Researcher: The target is a bacterial acylphosphatase: MIAKKIRVFGRVQGIFFRHSSKIKANELGIRGYAQNREDGSVEIFVQGEDEAIENFVAWARKGPDSAEVKDIKIETIESEKKFNDFYIL
The starting nanobody, numbered sequentially along its chain, is: QVQLVESGGGLVQAGGSLRLSCAASGSTSRIDDVGWYRQAPGKERELVAAINVRRGTIYYADSVKGRFTISRDNAKNTVYLQMNSLKPEDTAVYYCAAGLEYDSKIYWGQGTQVTVSS

Structure prediction before any mutation:
Amino acid sequence: MIAKKIRVFGRVQGIFFRHSSKIKANELGIRGYAQNREDGSVEIFVQGEDEAIENFVAWARKGPDSAEVKDIKIETIESEKKFNDFYIL
Amino acid sequence: QVQLVESGGGLVQAGGSLRLSCAASGSTSRIDDVGWYRQAPGKERELVAAINVRRGTIYYADSVKGRFTISRDNAKNTVYLQMNSLKPEDTAVYYCAAGLEYDSKIYWGQGTQVTVSS
Repeated sequence: MIAKKIRVFGRVQGIFFRHSSKIKANELGIRGYAQNREDGSVEIFVQGEDEAIENFVAWARKGPDSAEVKDIKIETIESEKKFNDFYIL
Repeated sequence: QVQLVESGGGLVQAGGSLRLSCAASGSTSRIDDVGWYRQAPGKERELVAAINVRRGTIYYADSVKGRFTISRDNAKNTVYLQMNSLKPEDTAVYYCAAGLEYDSKIYWGQGTQVTVSS
């Protein structure tokens, strides 16, 4: 099991990015969370199979069609809290 | 939990106007993202307009900017979409959608058909 913490920047809040992330995560069998941050970014934590995580990251670089992702920061995390769902925080 | 009920759809000639309403009930105080999607036959559902309640920001898809206006009446828990200068390409089922804090589900209305004839 691998985990990544993702931060997306740009026009990413207020356009259902967090909930679109949930839909994508369900499609890929991924657990974790998505959270709006005060700096206008969306923080996404994902855990699952290596290939599913790679596919999720590829999606997150663009997000939903309404999003305009200007930058993405990704950190690989070892041994993290185990989530039983994908939460919107 | 929220329930969303749309109204206001119908048949209209090109250049005409319609106003859609979305009445929300239930845990409405937790709504953070609220807006309108549309889905034309054979196409994927697309976000047309949205309001972020906490930030007060408004989004419009490029295809509707200057023609559509989203607004919200907090007292009635109702979101409106005023659609002016309608074009045949605006023909779709329009869905009200809400995203709540601390809830991973998108809440959808049943949809209302908008048909714009030439």
All structures and effects on binding here are a prediction model's presumably reasonable guesses rather than measurements.

What does p.Tyr102His do? In CDR3, Tyr102 rests against the target's Leu89 and shares a backbone hydrogen bond with its Ile88.

Modeller: Predicted binding is essentially unchanged, so the starting design stays as the template, our best so far. Histidine keeps both contacts, suggesting that neither needs tyrosine's particular ring.

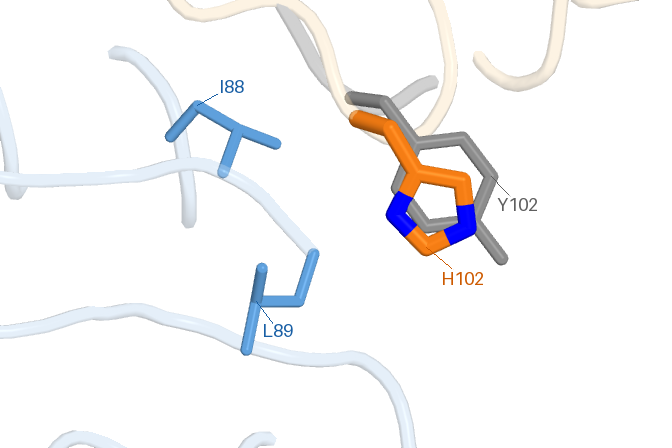
The p.Tyr102His substitution beside target Ile88 and Leu89, with the old side chain gray, the new orange and target residues blue. Here and below, any dashes link polar atoms that lie close in one sampled model; the text counts only contacts that most of the models share.

Researcher: And p.Asp33Leu in CDR1? Asp33 lies against the target's Gly14 and Phe16, hydrogen-bonds to that phenylalanine's backbone and forms a salt bridge with Arg18.

Modeller: It is predicted to weaken binding, and no reliable complex emerges. Leucine is similar in shape but lacks the carboxylate, which probably matters for both polar interactions.

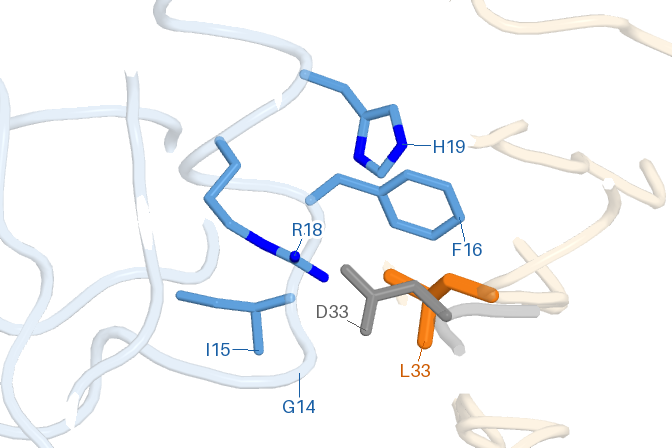
The p.Asp33Leu substitution with target Gly14, Ile15, Phe16, Arg18 and His19.

Researcher: What about p.Val34Leu? This CDR1 valine only grazes the target's Phe16.

Modeller: That variant comes out ahead in the prediction and becomes the template. Leucine hardly reaches Phe16 either, but the binder's Glu101 gains a salt bridge to target Arg18. The benefit may be indirect, through how the loops settle.

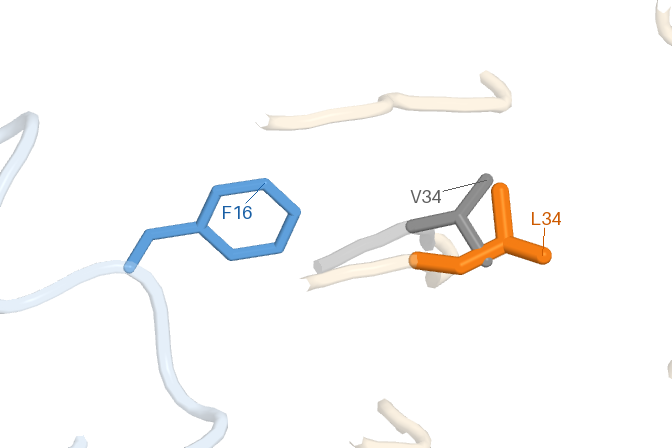
The p.Val34Leu substitution near target Phe16.

Researcher: How does p.Tyr102Leu fare, given tyrosine's contacts with target Ile88 and Leu89?

Modeller: Predicted binding is weaker. Leucine still meets Leu89, but the backbone bond to Ile88 disappears, and the binder's Leu47 loses target Ser66. Hydrophobic contact alone seems insufficient here.

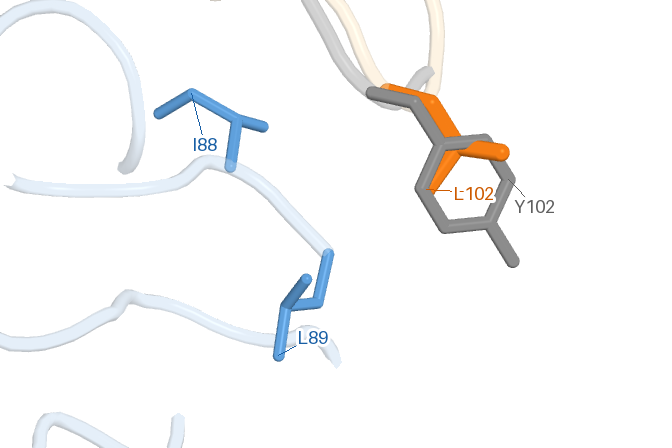
The p.Tyr102Leu substitution beside target Ile88 and Leu89.

Researcher: And p.Gly35Ile, where the CDR1 glycine brushes the target's Phe16?

Modeller: It falls far behind in the prediction, with no dependable placement on the target. A branched side chain probably fills space that Phe16 needs.

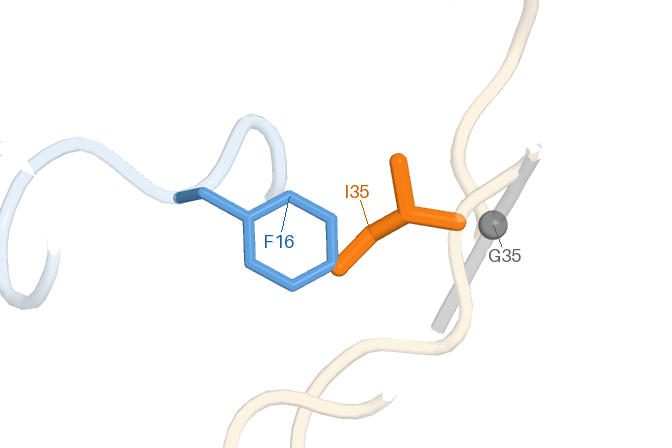
The p.Gly35Ile variant laid onto the earlier pose, with target Phe16.

Researcher: In CDR3, Asp103 hydrogen-bonds through its backbone to the target's His19. What does p.Asp103Gly do?

Modeller: It is predicted to diminish binding sharply, leaving the pose uncertain. Glycine could still make that backbone bond, so its extra flexibility may be unsettling the loop.

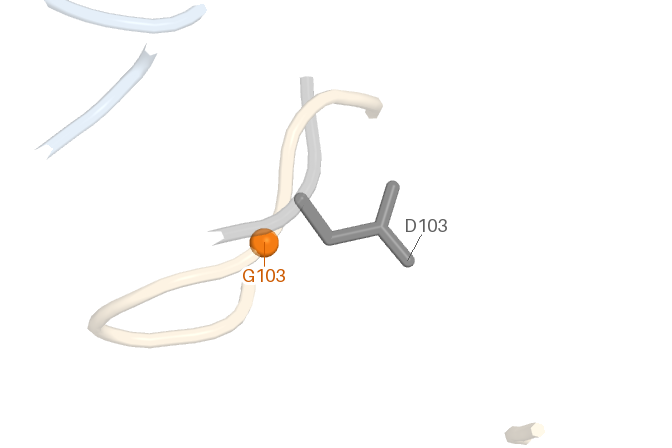
The p.Asp103Gly substitution, with no target residue close enough to draw.

Researcher: What about p.Glu101Leu with p.Tyr102Ile? Glu101 pairs with the target's Arg18, while Tyr102 contacts its Ile88 and Leu89.

Modeller: The pair is inferior by the score, and the model cannot place it reliably. Removing the charge or putting a branched residue at 102 could each hurt, but their effects can't be separated.

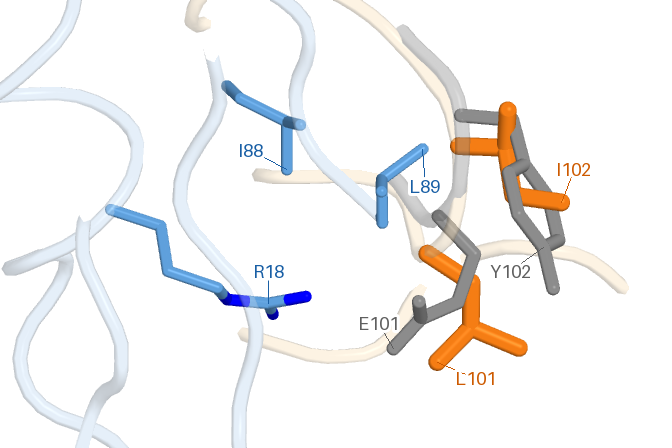
The p.Glu101Leu and p.Tyr102Ile substitutions with target Arg18, Ile88 and Leu89.

Researcher: And p.Gly99Pro? This CDR3 glycine lightly touches the target's Phe16 and His19.

Modeller: Predicted binding is much weaker, and no convincing pose appears. Proline restricts the backbone and may forbid the shape this loop needs.

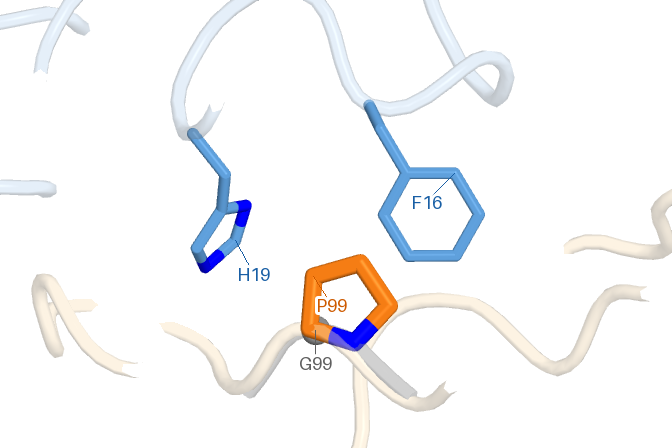
The p.Gly99Pro variant laid onto the earlier pose, with target Phe16 and His19.

Researcher: Ser104 in CDR3 leans on the target's Lys22. What happens with p.Ser104Gly?

Modeller: The prediction is about level, so serine stays. Glycine only skims target His19, Lys22 and Ile88. The binder's Ile106 gains contact with Phe16 while Glu101 loses its salt bridge, changes that may offset each other.

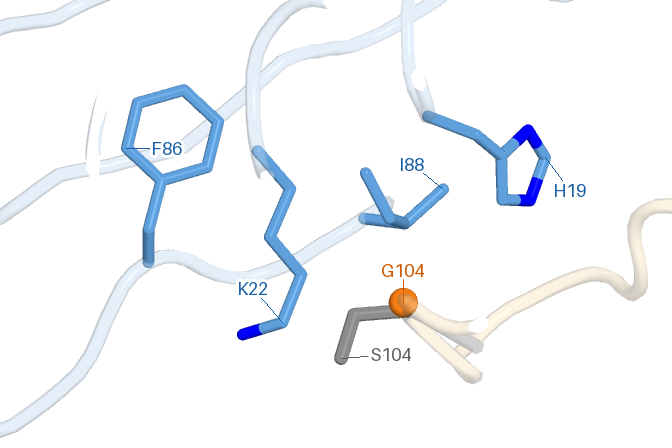
The p.Ser104Gly substitution with target His19, Lys22, Phe86 and Ile88.

Researcher: How about p.Arg55Pro in CDR2? Arg55 hydrogen-bonds to the target's Gln13 and the backbone of its Glu38.

Modeller: It is predicted to strengthen binding and is carried forward. Proline makes no lasting target contact, but the binder's Asp33 gains hydrogen bonds to the Gly14 and Ile15 backbone, and its Ala50 meets Ile15. Binder Leu47 loses Ile15 and Ser66, and Glu101 loses Arg18. A better seating on the target's Gly14 loop may outweigh those losses.

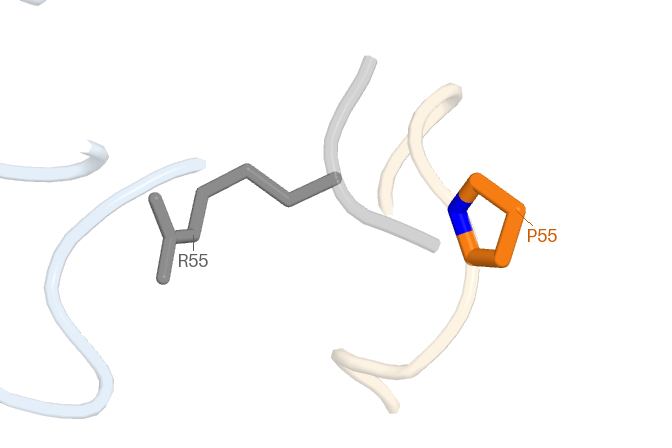
The p.Arg55Pro substitution, with the old binder laid onto the new pose and no target residue close enough to draw.

Researcher: And p.Tyr102Asn? In this template, Tyr102 just rests on the target's Leu89.

Modeller: Asparagine is superior by the score and joins the template. It touches the same leucine, so the contacts don't explain the gain. A small polar residue may suit the loop's shape or exposure.

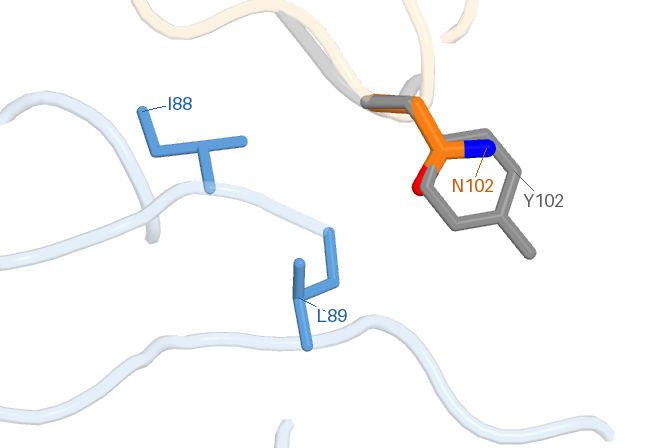
The p.Tyr102Asn substitution beside target Ile88 and Leu89.

Researcher: What does p.Gly99Leu do? Gly99 now grazes target Phe16, Arg18 and His19.

Modeller: Predicted binding hardly moves, and glycine stays. Leucine presses against Phe16 and His19, and the binder's Ala50 reaches Phe16. However, binder Asp33 loses its bond to Gly14, Tyr59 leaves Arg11, and Ser104 leaves Lys22. The new packing seems to be paid for elsewhere.

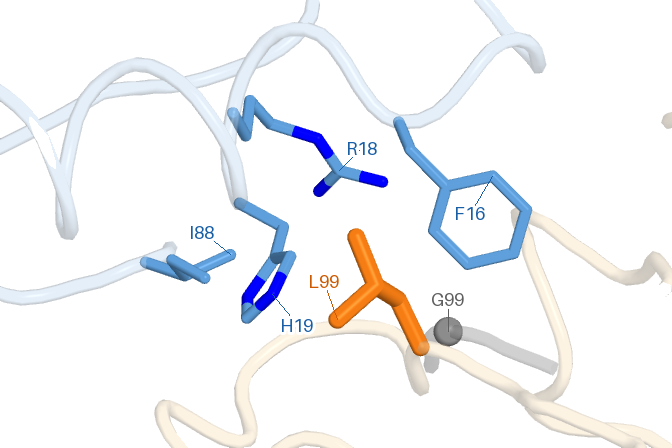
The p.Gly99Leu substitution with target Phe16, Arg18, His19 and Ile88.

Researcher: And p.Pro55Arg with p.Lys105Asn? Pro55 has no regular partner, and Lys105 in CDR3 only brushes the target's His19.

Modeller: Together they are predicted to boost binding, giving a new template. The restored arginine hydrogen-bonds to the target's Glu38 backbone and lies against Gly40. Asn105 bonds through its backbone to His19, and binder Asn52 gains contact with Gly14. Either substitution, or both, could be responsible.

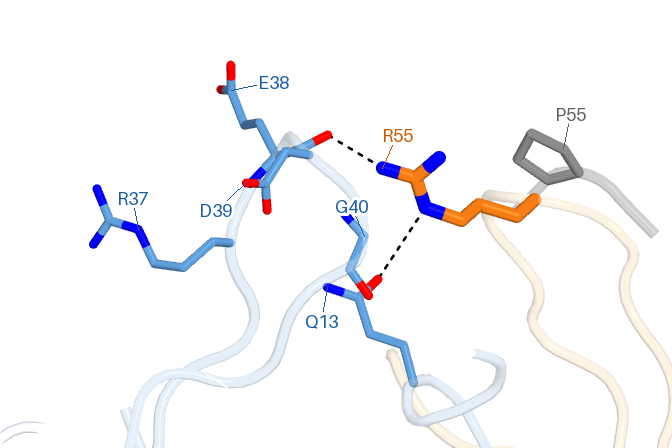
The p.Pro55Arg substitution with target Gln13, Arg37, Glu38, Asp39 and Gly40.

Researcher: What about p.Arg55Lys with p.Ala98Arg? Arg55 reaches target Glu38 and Gly40, while Ala98 in CDR3 scarcely touches Phe16.

Modeller: This variant comes out far behind in the prediction. Lysine holds no target contact, Arg98 still only skims Phe16, and binder Ala50 and Asn102 lose Ile15 and Leu89, respectively. Since proline was tolerated at 55 without contacts, I suspect the bulky Arg98, though neither substitution is isolated.

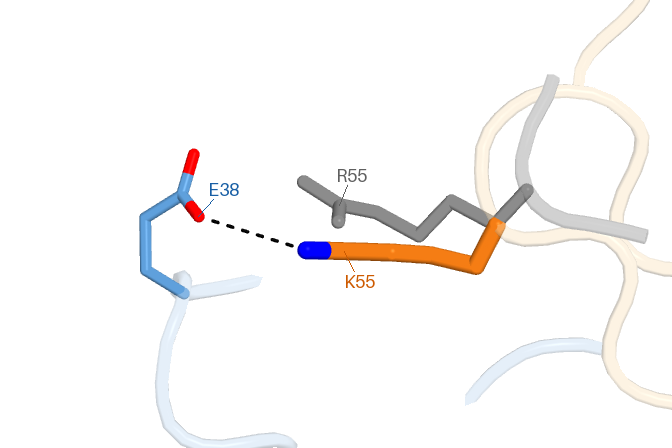
The p.Arg55Lys substitution near target Glu38, with the old binder laid onto the new pose.

Researcher: And p.Gly35Leu, at the glycine bordering the target's Phe16?

Modeller: It is predicted to weaken binding greatly, with no trustworthy pose. Leucine branches farther out than isoleucine yet fares similarly, so bulk is the likely problem.

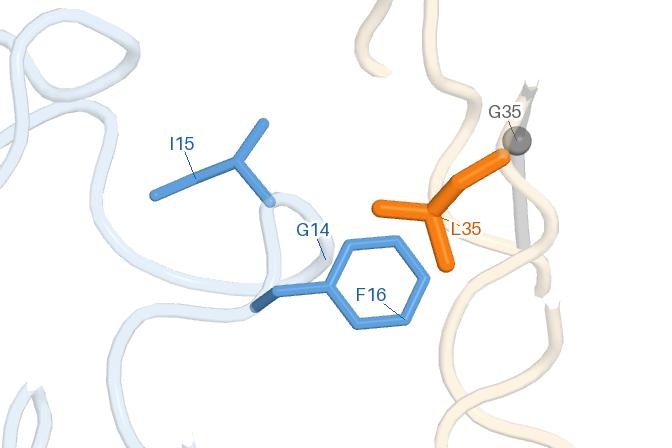
The p.Gly35Leu variant laid onto the earlier pose, with target Gly14, Ile15 and Phe16.

Researcher: How does p.Gly99Ala fare? Gly99 still just skims target Phe16, Arg18 and His19.

Modeller: Predicted binding is far weaker. Alanine touches Phe16, but the binder's Asp33 loses its bond to the Gly14 backbone. Size alone can't explain this, because leucine was tolerated in an earlier template. Perhaps both disturb the fit and only leucine packs enough to compensate.

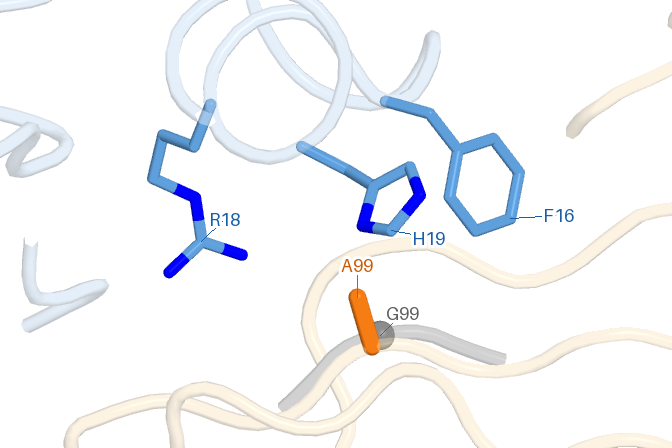
The p.Gly99Ala substitution with target Phe16, Arg18 and His19.

Researcher: And p.Thr28Val in CDR1, where threonine makes no sustained target contact?

Modeller: The two are about even by the score, so threonine stays. Valine doesn't engage the target either, which probably explains why losing the hydroxyl matters little.

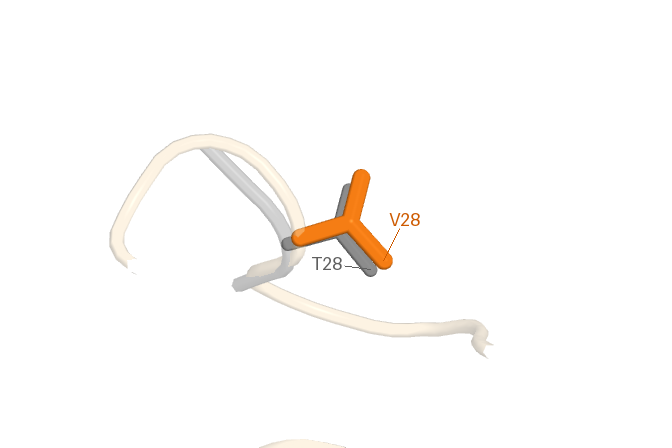
The p.Thr28Val substitution, with no target residue close enough to draw.

Researcher: What about p.Ala50Val with p.Ile106Val? Ala50 in CDR2 meets the target's Ile15, and Ile106 in CDR3 covers its Phe16 and His19.

Modeller: They are predicted to diminish binding severely, and the complex becomes uncertain. Valine might crowd position 50 or leave a gap at 106, but the pair doesn't tell us which.

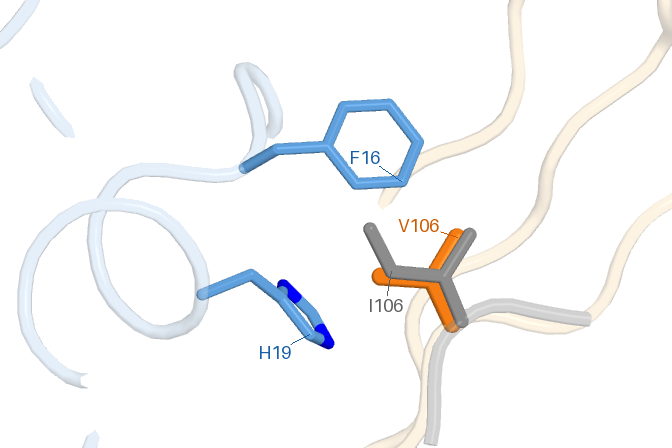
The p.Ile106Val substitution near target Phe16 and His19, with the variant laid onto the earlier pose.

Researcher: And p.Ala50Thr, at that same contact with the target's Ile15?

Modeller: Predicted binding is about the same, and alanine stays. Threonine touches both Ile15 and Phe16, but binder Asp33 loses its bond to Gly14, Asn52 leaves Gly14, and Tyr59 leaves Ile15. Threonine is roughly valine's size, so this hints that shortening Ile106 hurt the previous pair, without proving it.

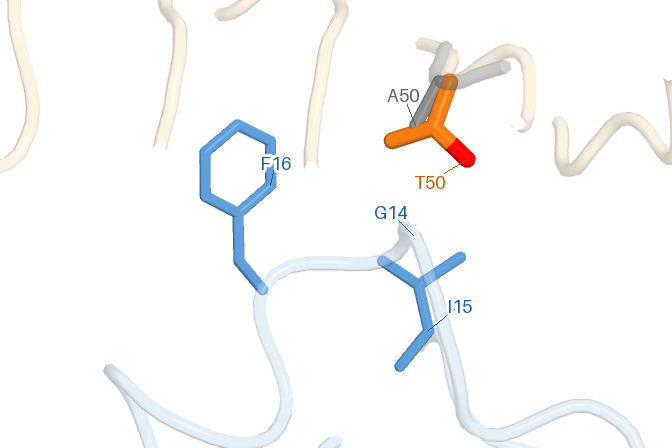
The p.Ala50Thr substitution with target Gly14, Ile15 and Phe16.

Researcher: Which design is best overall?

Modeller: The one carrying p.Val34Leu, p.Tyr102Asn and p.Lys105Asn, with Arg55 restored. Its predicted binding is far stronger than the start's, and its modelled interface is confident.

Its sequence is: QVQLVESGGGLVQAGGSLRLSCAASGSTSRIDDLGWYRQAPGKERELVAAINVRRGTIYYADSVKGRFTISRDNAKNTVYLQMNSLKPEDTAVYYCAAGLENDSNIYWGQGTQVTVSS

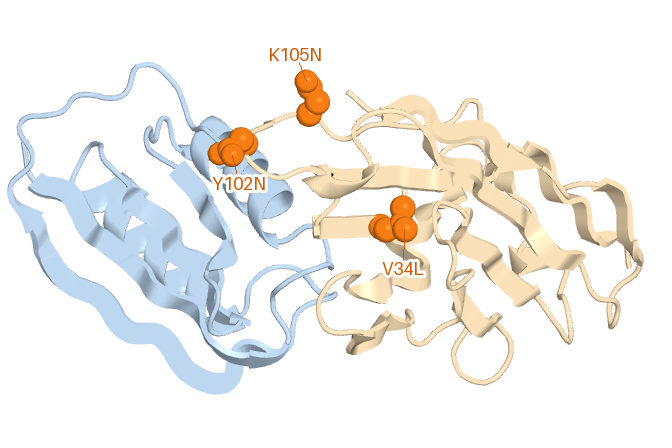
The whole final complex, with the target pale blue, the binder pale orange and side chains that differ from the start as orange spheres.

Researcher: So what does this target want from a binder?

Modeller: The predictions favor a hydrophobic cradle for the target's Ile15 and Phe16, built from binder Tyr37, Leu47, Ala50, Tyr59, Ala97 and Ile106, with Gly35 leaving room. They favor an acid at 33, where aspartate bonds to the backbone of target Gly14 through Phe16 and joins binder Asp32 in pairing with Arg18. Leucine at 34 appears to help indirectly. In CDR2, Asn52 meets target Gln13 and Gly14, and Arg55 reaches Glu38, though that arginine seems dispensable.

CDR3 works largely through hydrogen bonds involving backbone atoms, reaching target Arg18, His19, Ile88 and Leu89. The predictions favor polar residues from 102 to 105 and glycine at 99. They disfavor bulk at 35, leucine at 33 or 102, proline or alanine at 99, and glycine at 103. Extra packing at 50 or 99 brings no predicted gain when it displaces contacts elsewhere.